A protein surface crowded with charges poses a difficult problem for a binder: each charged group that becomes buried gives up water and needs a suitable partner in return. The site considered here, on a ring-cleaving dioxygenase from Halobacteria, mixed arginines and glutamates with aromatic side chains, mostly on strands and loops.

Target sequence: MDVVDLDHVAIRVSDLDRALSFYHDLLGMELRDRERYDAGEVPYVAVVAGGRHVHIVPTEEEFTVEREHICFLLRSSEVDSREELEDLLDRLREEGIEVEEGEPYRRYGAYGRAWAAYVRDPDGRRVELKIH

The starting design, an 87-residue helical minibinder: SNPIAEFIVDDLVENAPYFKSLRGVVKFIFSHLDNLMVDDASIIDDIEDGLREALKENPSPLLEEAARLAPSIKAEYAAKLEAYRRQ

Predicted complex (target, then binder):
């Protein structure tokens, strides 16, 4: 039997509301399990990308953000996707999100080279946003 | 040749029209090195060599400047690696 798909990844966050403001409100990832989390049934709230989950695990413990990153795909509605990505990055900057200098660039991923940019989540975790 | 350096050089050439400054080129290089968890600044010597070869067919003023300033870029990355080790 073989691996057939990614089910989820889990990340620790220092503040749930700030994390959901980034992943759900700004990036448009839908929520799952919020009510179960509020009821104490699970220790996370999930956000969704492409049917896969990221488990957002709030913690009061100190942690180090790893050098590894996650890349999320963005759906382009236009032929020239660079401008759509630049518009999103401008909105993120207006909300105080760090966008790495000079981004976007064309970067390799699961579907070849595409426009992508690195940003930082509220804990400083590196997140890559790539147009598909 | 170093496959990591070749990969980075290919991406530098691909993005040559989009760089706005030498600082942007340097940060792009460091982004790749961080992603690949490279812990030896000597790879920048291999990147320099690859850039000089690629620039024969694909001239770019910013990439030519980066190749010329490779020793300074290498020193900057070496300092960045030392800062990482202190954390």
């Amino acid at each position: 039997m073989d691996v057939v798909d990614l089910d989820h990844v889990a990340i620790r966050v220092s503040d749930l509301d700030r994390a959901l403001s980034f992943y759900h409100d700004l990036l448009g990832m839908e929520l799952r399990d919020r009510e179960r989390y509020d009821a104490g049934e699970v220790p996370y709230v999930a956000v969704v990308a492409g049917g896969r989950h990221v488990h957002i695990v709030p913690t009061e413990e100190e942690f180090t953000v790893e050098r590894e990153h996650i890349c999320f795909l963005l759906r382009s509605s236009e032929v020239d996707s660079r401008e759509e990505l630049e518009d999103l990055l401008d909105r993120l900057r207006e909300e105080g999100i760090e966008v790495e200098e000079g981004e976007p660039y064309r970067r390799y991923g699961a579907y070849g080279r595409a426009w992508a940019a690195y940003v930082r989540d509220p804990d400083g975790r590196r997140v890559e946003l790539k147009i598909h | 040749s170093n496959p990591i350096a070749e990969f980075i050089v290919d991406d530098l050439v691909e993005n040559a029209p989009y760089f706005k400054s030498l600082r942007g080129v340097v940060k792009f290089i460091f982004s790749h090195l961080d992603n690949l968890m490279v812990d030896d600044a000597s790879i920048i010597d291999d990147i320099e060599d690859g850039l000089r070869e690629a620039l024969k067919e694909n001239p770019s003023p910013l990439l030519e400047e980066a190749a010329r300033l490779a020793p300074s870029i290498k020193a900057e990355y070496a300092a960045k690696l030392e800062a990482y080790r202190r954390q």

All structures and outcomes were computed, and no affinity was measured. Each mutant was made from, and compared with, the best binder so far, called the reference.

## Mutant 1

Binder Lys27, in helix 2, formed a salt bridge with target Glu101. The substitution p.Lys27Asn was expected to leave affinity about the same and was not kept. The shorter, neutral asparagine scarcely reached the glutamate, suggesting that the bridge contributed little.

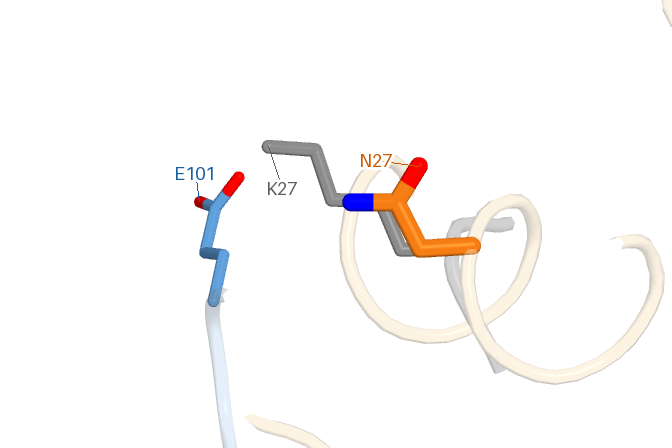
The p.Lys27Asn substitution beside target Glu101, with the old side chain gray, the new one orange and the target blue. Here and below, any dashes link polar atoms that lie close in one sampled model; the text goes by what most predictions agree on, which may be fewer bonds.

## Mutant 2

The pair p.Asn58His + p.Glu64Asp altered a loop and helix 4, at positions without lasting target contacts. Predicted affinity hardly moved, and the reference stayed. Neither new side chain engaged the target.

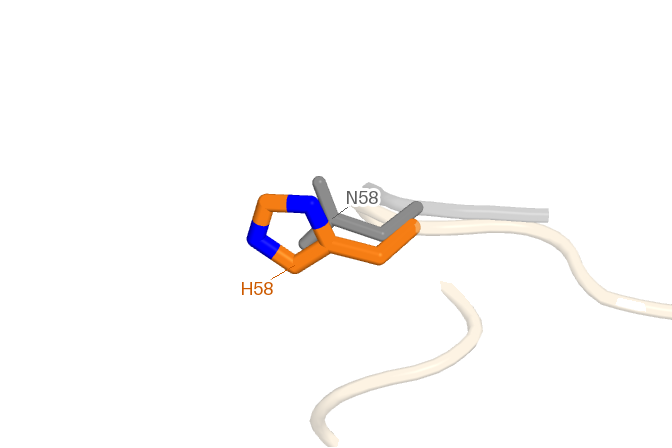
The p.Asn58His substitution, with no target residue near enough to draw.

## Mutant 3

In helix 1, p.Asp11Trp + p.Tyr18Phe replaced an aspartate paired with target Arg113 and a tyrosine resting against target Arg82 and Trp115. The mutant was expected to reduce affinity and was discarded. No reliable complex emerged. Trading a salt bridge for a bulky indole was a plausible cause, although the substitutions were not separated.

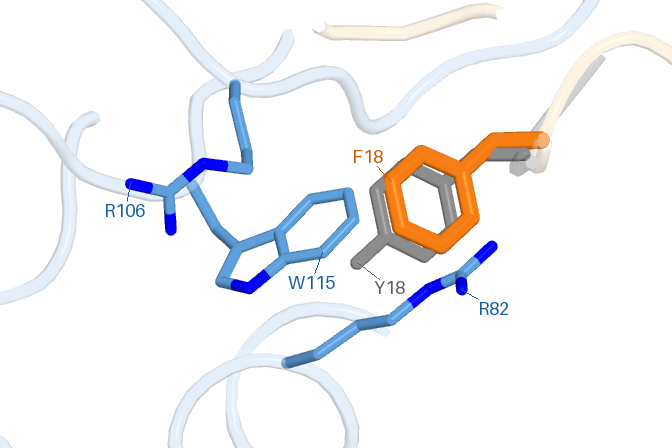
The p.Tyr18Phe substitution with target Arg82, Arg106 and Trp115.

## Mutant 4

The same tyrosine changed in p.Tyr18Phe + p.Gly24Gln + p.Met37Asn, along with a helix 2 glycine grazing target Tyr105 and a loop methionine lying against target Arg67 and Glu68. Expected affinity was similar, so none was retained.

Phenylalanine still met target Trp115, glutamine made only glancing contacts, and asparagine hydrogen-bonded to target Arg67, which lost its bridge to binder Asp34. This tolerance of phenylalanine pointed toward tryptophan as the previous mutant's problem.

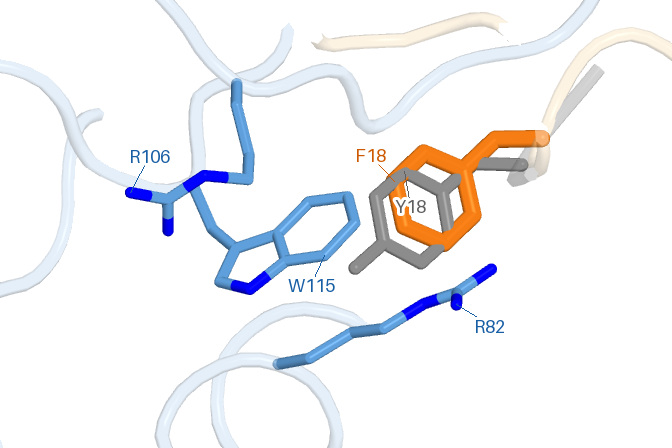
Target Arg82, Arg106 and Trp115 around p.Tyr18Phe.

## Mutant 5

The combination p.Asp11Met + p.Asn15Tyr + p.Phe28Tyr spanned helices 1 and 2. The aspartate had paired with target Arg113, and the phenylalanine had leaned on target Tyr105 and Arg107. The asparagine had fitted against target Tyr105 and Arg106, hydrogen-bonding to the latter's backbone.

These changes were expected to reduce affinity greatly and were dropped. The binder could not be placed with confidence, so lost polar bonds and crowding by larger rings remained conjectures.

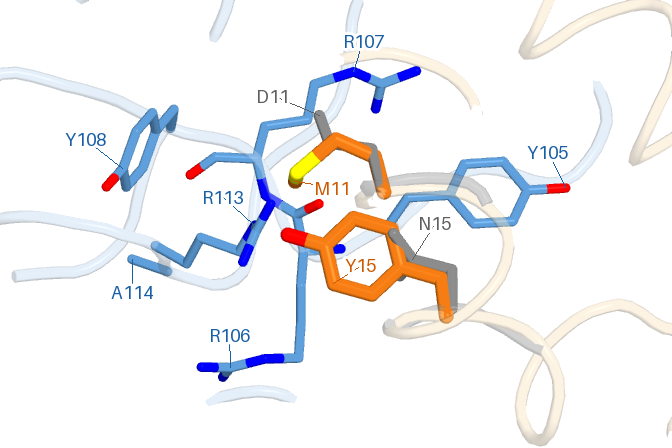
The p.Asn15Tyr and p.Asp11Met substitutions laid onto the reference pose, near target Tyr105, Arg106 and Arg113.

## Mutant 6

Target Arg67 formed a salt bridge with binder Asp34 in helix 2 and brushed binder Tyr77 in helix 4. With p.Asp34Glu + p.Tyr77Phe, no appreciable change in affinity was predicted, and the reference stood. Glutamate barely met the arginine and phenylalanine made no steady contact, so this bridge also seemed dispensable.

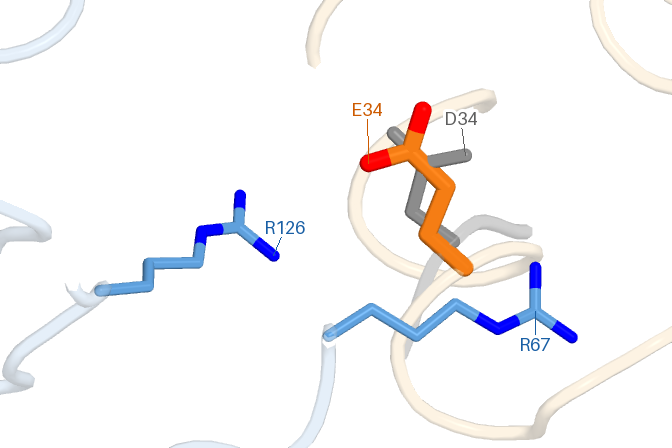
The p.Asp34Glu substitution with target Arg67 and Arg126.

## Mutant 7

In p.Asn35Ser + p.Tyr84Arg, the helix 2 asparagine had hydrogen-bonded to target Tyr118 and Arg126, and the helix 4 tyrosine had rested on target Arg67. The pair was expected to enhance affinity and became the reference.

Serine preserved the hydrogen bonds with a smaller side chain, while the new arginine brought a like charge near target Arg67, normally a penalty. The contacts did not explain the gain.

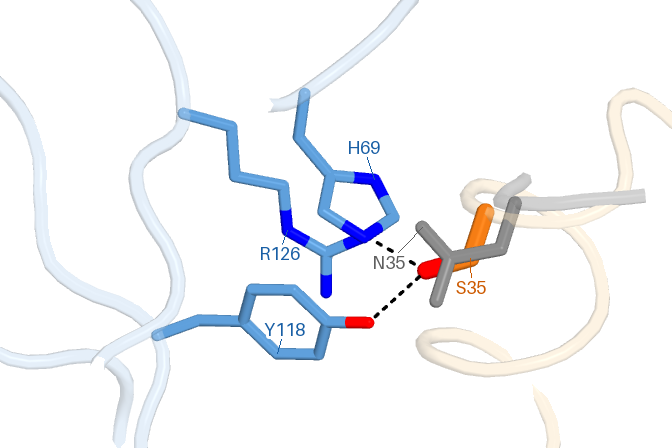
The p.Asn35Ser substitution with target His69, Tyr118 and Arg126.

## Mutant 8

The set p.Asp11Asn + p.Ser31Ala + p.Asp34Pro replaced, respectively, a salt-bridge partner of target Arg113, a helix 2 hydrogen-bond partner of target Arg126, and an aspartate now bridging target Arg67 and Arg126. A large reduction in affinity was expected, and the set was rejected. No dependable pose was found. Removing acids opposite arginines may have hurt, as may placing proline, which lacks a backbone amide hydrogen, within a helix.

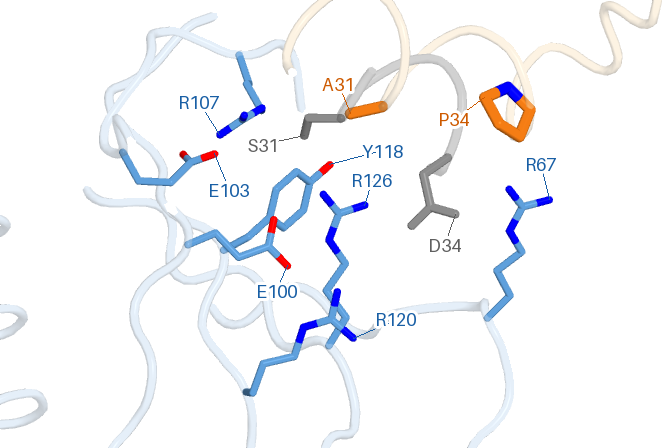
The p.Ser31Ala and p.Asp34Pro substitutions near target Arg67, Arg107, Arg120 and Arg126.

## Mutant 9

With p.Asn15Trp + p.Ser35Ile + p.Met37Glu, changes fell on the asparagine bonded to the target backbone, the serine bonded to target Tyr118 and Arg126, and the methionine against target Arg67 and Glu68. Predicted affinity fell sharply, leaving the reference in place. The binding geometry was uncertain, but isoleucine could not supply serine's hydroxyl, and tryptophan may have been too large.

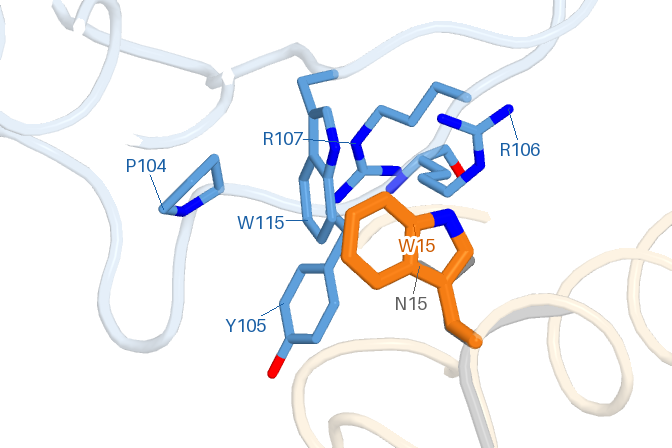
The p.Asn15Trp substitution laid onto the reference pose, near target Tyr105, Arg106 and Trp115.

## Mutant 10

Binder Gly24 only skimmed target Tyr105. The substitution p.Gly24His was expected to enhance affinity and was carried forward. Histidine lay against target Glu101 and Gly102 and hydrogen-bonded to the glutamate, although binder Asp34 lost its bridge to target Arg126. The ring probably engaged surface that glycine, and the earlier glutamine, had left largely unused.

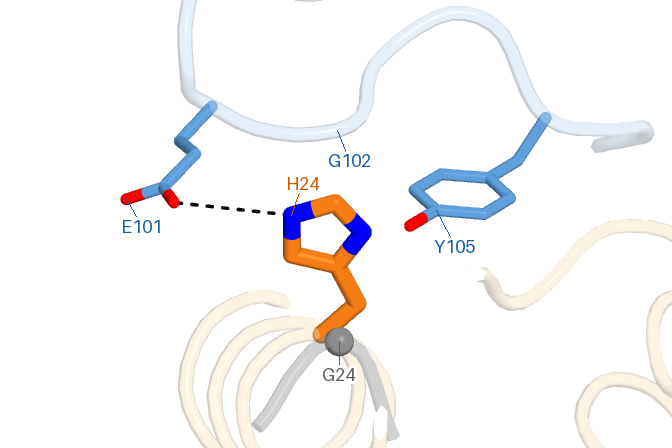
The p.Gly24His substitution with target Glu101, Gly102 and Tyr105.

## Mutant 11

The loop substitution p.Met37Ile exchanged the side chain resting on target Arg67 and Glu68. It was predicted to be neutral for affinity and was not adopted. Isoleucine met the same residues, apparently serving equally well.

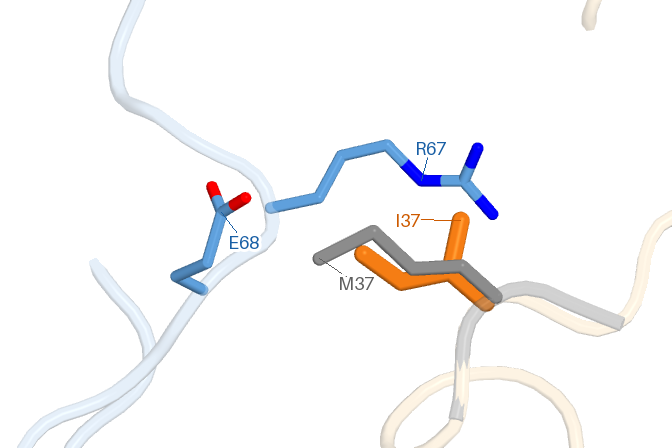
Target Arg67 and Glu68 beside p.Met37Ile.

## Mutant 12

In helix 1, p.Asp10His replaced an aspartate in marginal contact with target Arg113. Expected affinity remained much the same, and the reference was unchanged. Histidine hydrogen-bonded to that arginine, but binder Phe28 lost contact with target Arg107, possibly offsetting any benefit.

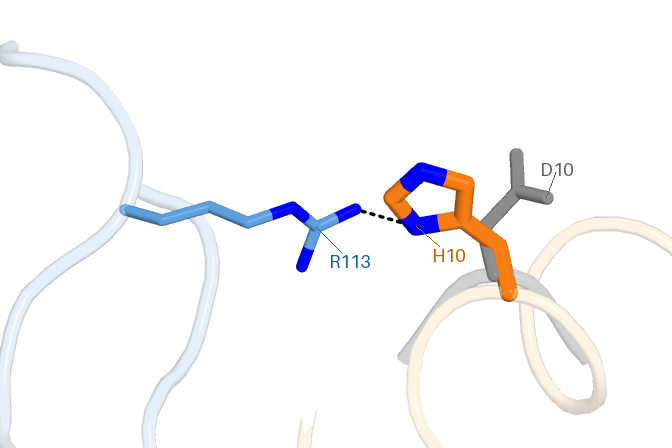
The p.Asp10His substitution beside target Arg113.

## Mutant 13

Binder His32, in helix 2, lightly touched target Arg107. Its replacement, p.His32Met, was expected to enhance affinity and entered the reference. Methionine touched the arginine just as lightly, while binder Tyr18 lost contact with target Arg106 and binder Lys27 lost its bridge to target Glu101. These contacts offered no explanation, though methionine's greater helix propensity may have helped.

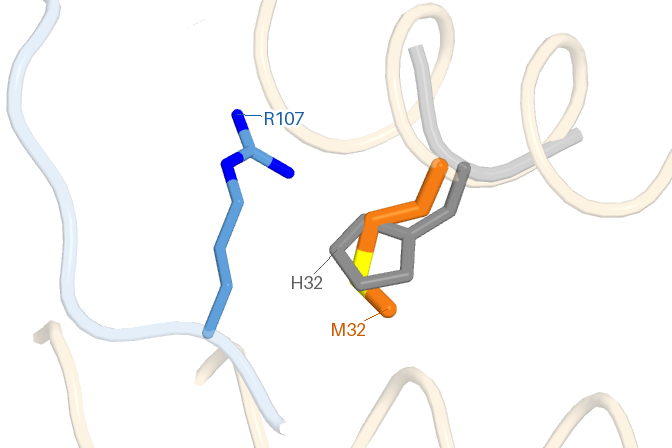
The p.His32Met substitution beside target Arg107.

## Mutant 14

The single change p.Asn15Ile replaced the asparagine that sat against target Tyr105 and bonded to the backbone of target Arg106. It was expected to reduce affinity severely and was discarded.

Isoleucine still touched the arginine but lost the hydrogen bond and the tyrosine contact. Binder His24 shifted its contacts toward that tyrosine, and binder Phe28 parted from target Arg107. Since the old and new side chains were similar in size, the amide's polarity and shape probably mattered.

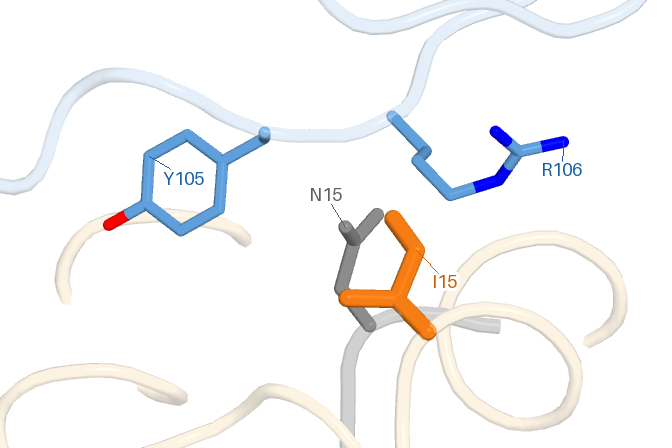
The p.Asn15Ile substitution with target Tyr105 and Arg106.

## Mutant 15

The ring of binder Phe28 lay against target Tyr105 and Arg107. For p.Phe28Ile, a steep reduction in affinity was expected, so phenylalanine stayed. Isoleucine reached only the tyrosine, and contacts regained by binder Tyr18 and Lys27 evidently did not compensate. A broad aromatic face likely spanned this patch better than a short, branched chain.

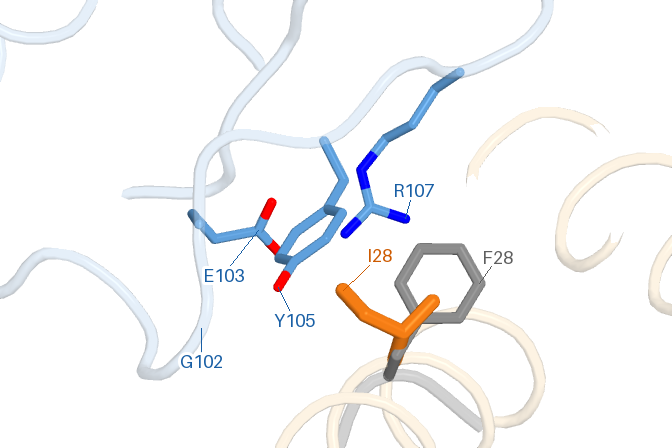
The p.Phe28Ile substitution with target Gly102, Glu103, Tyr105 and Arg107.

## Mutant 16

In p.Ser31Gln + p.Met32Glu + p.Met37Ile, the serine had hydrogen-bonded to target Arg107 and Arg126, the first methionine had grazed target Arg107, and the second had rested on target Arg67 and Glu68. Together they were expected to enhance affinity, and all were kept.

Glutamine lay against target Tyr118 and bonded to target Arg126, glutamate formed a salt bridge with target Arg107, and isoleucine preserved the loop contacts. Binder Lys27 and Asp34 gained bridges to target Glu100 and Arg120, respectively, while binder Ser35 lost its bond to target Arg126. Because p.Met37Ile alone had been neutral, the gain probably arose at position 31, 32 or both.

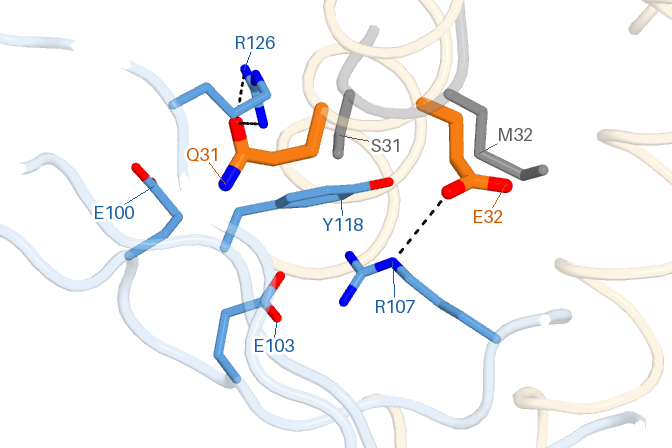
The p.Ser31Gln and p.Met32Glu substitutions near target Arg107, Tyr118 and Arg126.

## The resulting design

Mutant 16 was the best overall and was expected to enhance affinity greatly over the start. It carried p.Gly24His + p.Ser31Gln + p.His32Glu + p.Asn35Ser + p.Met37Ile + p.Tyr84Arg.

Final sequence: SNPIAEFIVDDLVENAPYFKSLRHVVKFIFQELDSLIVDDASIIDDIEDGLREALKENPSPLLEEAARLAPSIKAEYAAKLEARRRQ

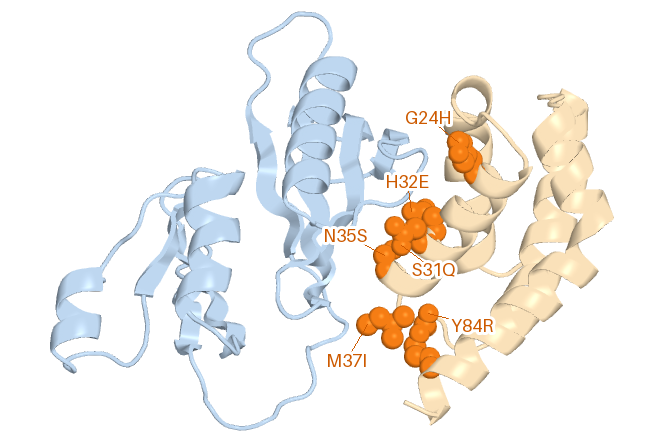
The final complex, with the target pale blue, the binder pale orange and side chains differing from the start as orange spheres.

The predictions most clearly favored a small amide at binder position 15, bonded to the backbone of target Arg106, and an aromatic ring at 28, across target Tyr105 and Arg107. Further binder rings at 7, 18 and 19 supplied packing, while acids at 11, 14, 32, 34 and 39 faced target arginines, although their individual contributions were not established. Histidine was favored at binder position 24, and the best design had hydrogen-bonding side chains at 31 and 35, near target Tyr118 and Arg126. Binder positions 10, 27 and 37 tolerated change.

The predictions argued against hydrophobic or bulky residues at 15 and against losing the ring at 28. Less certainly, since these changes came only in combinations, they disfavored removing the acid at 11, stripping the polar groups from 31 or 35, and introducing proline into helix 2.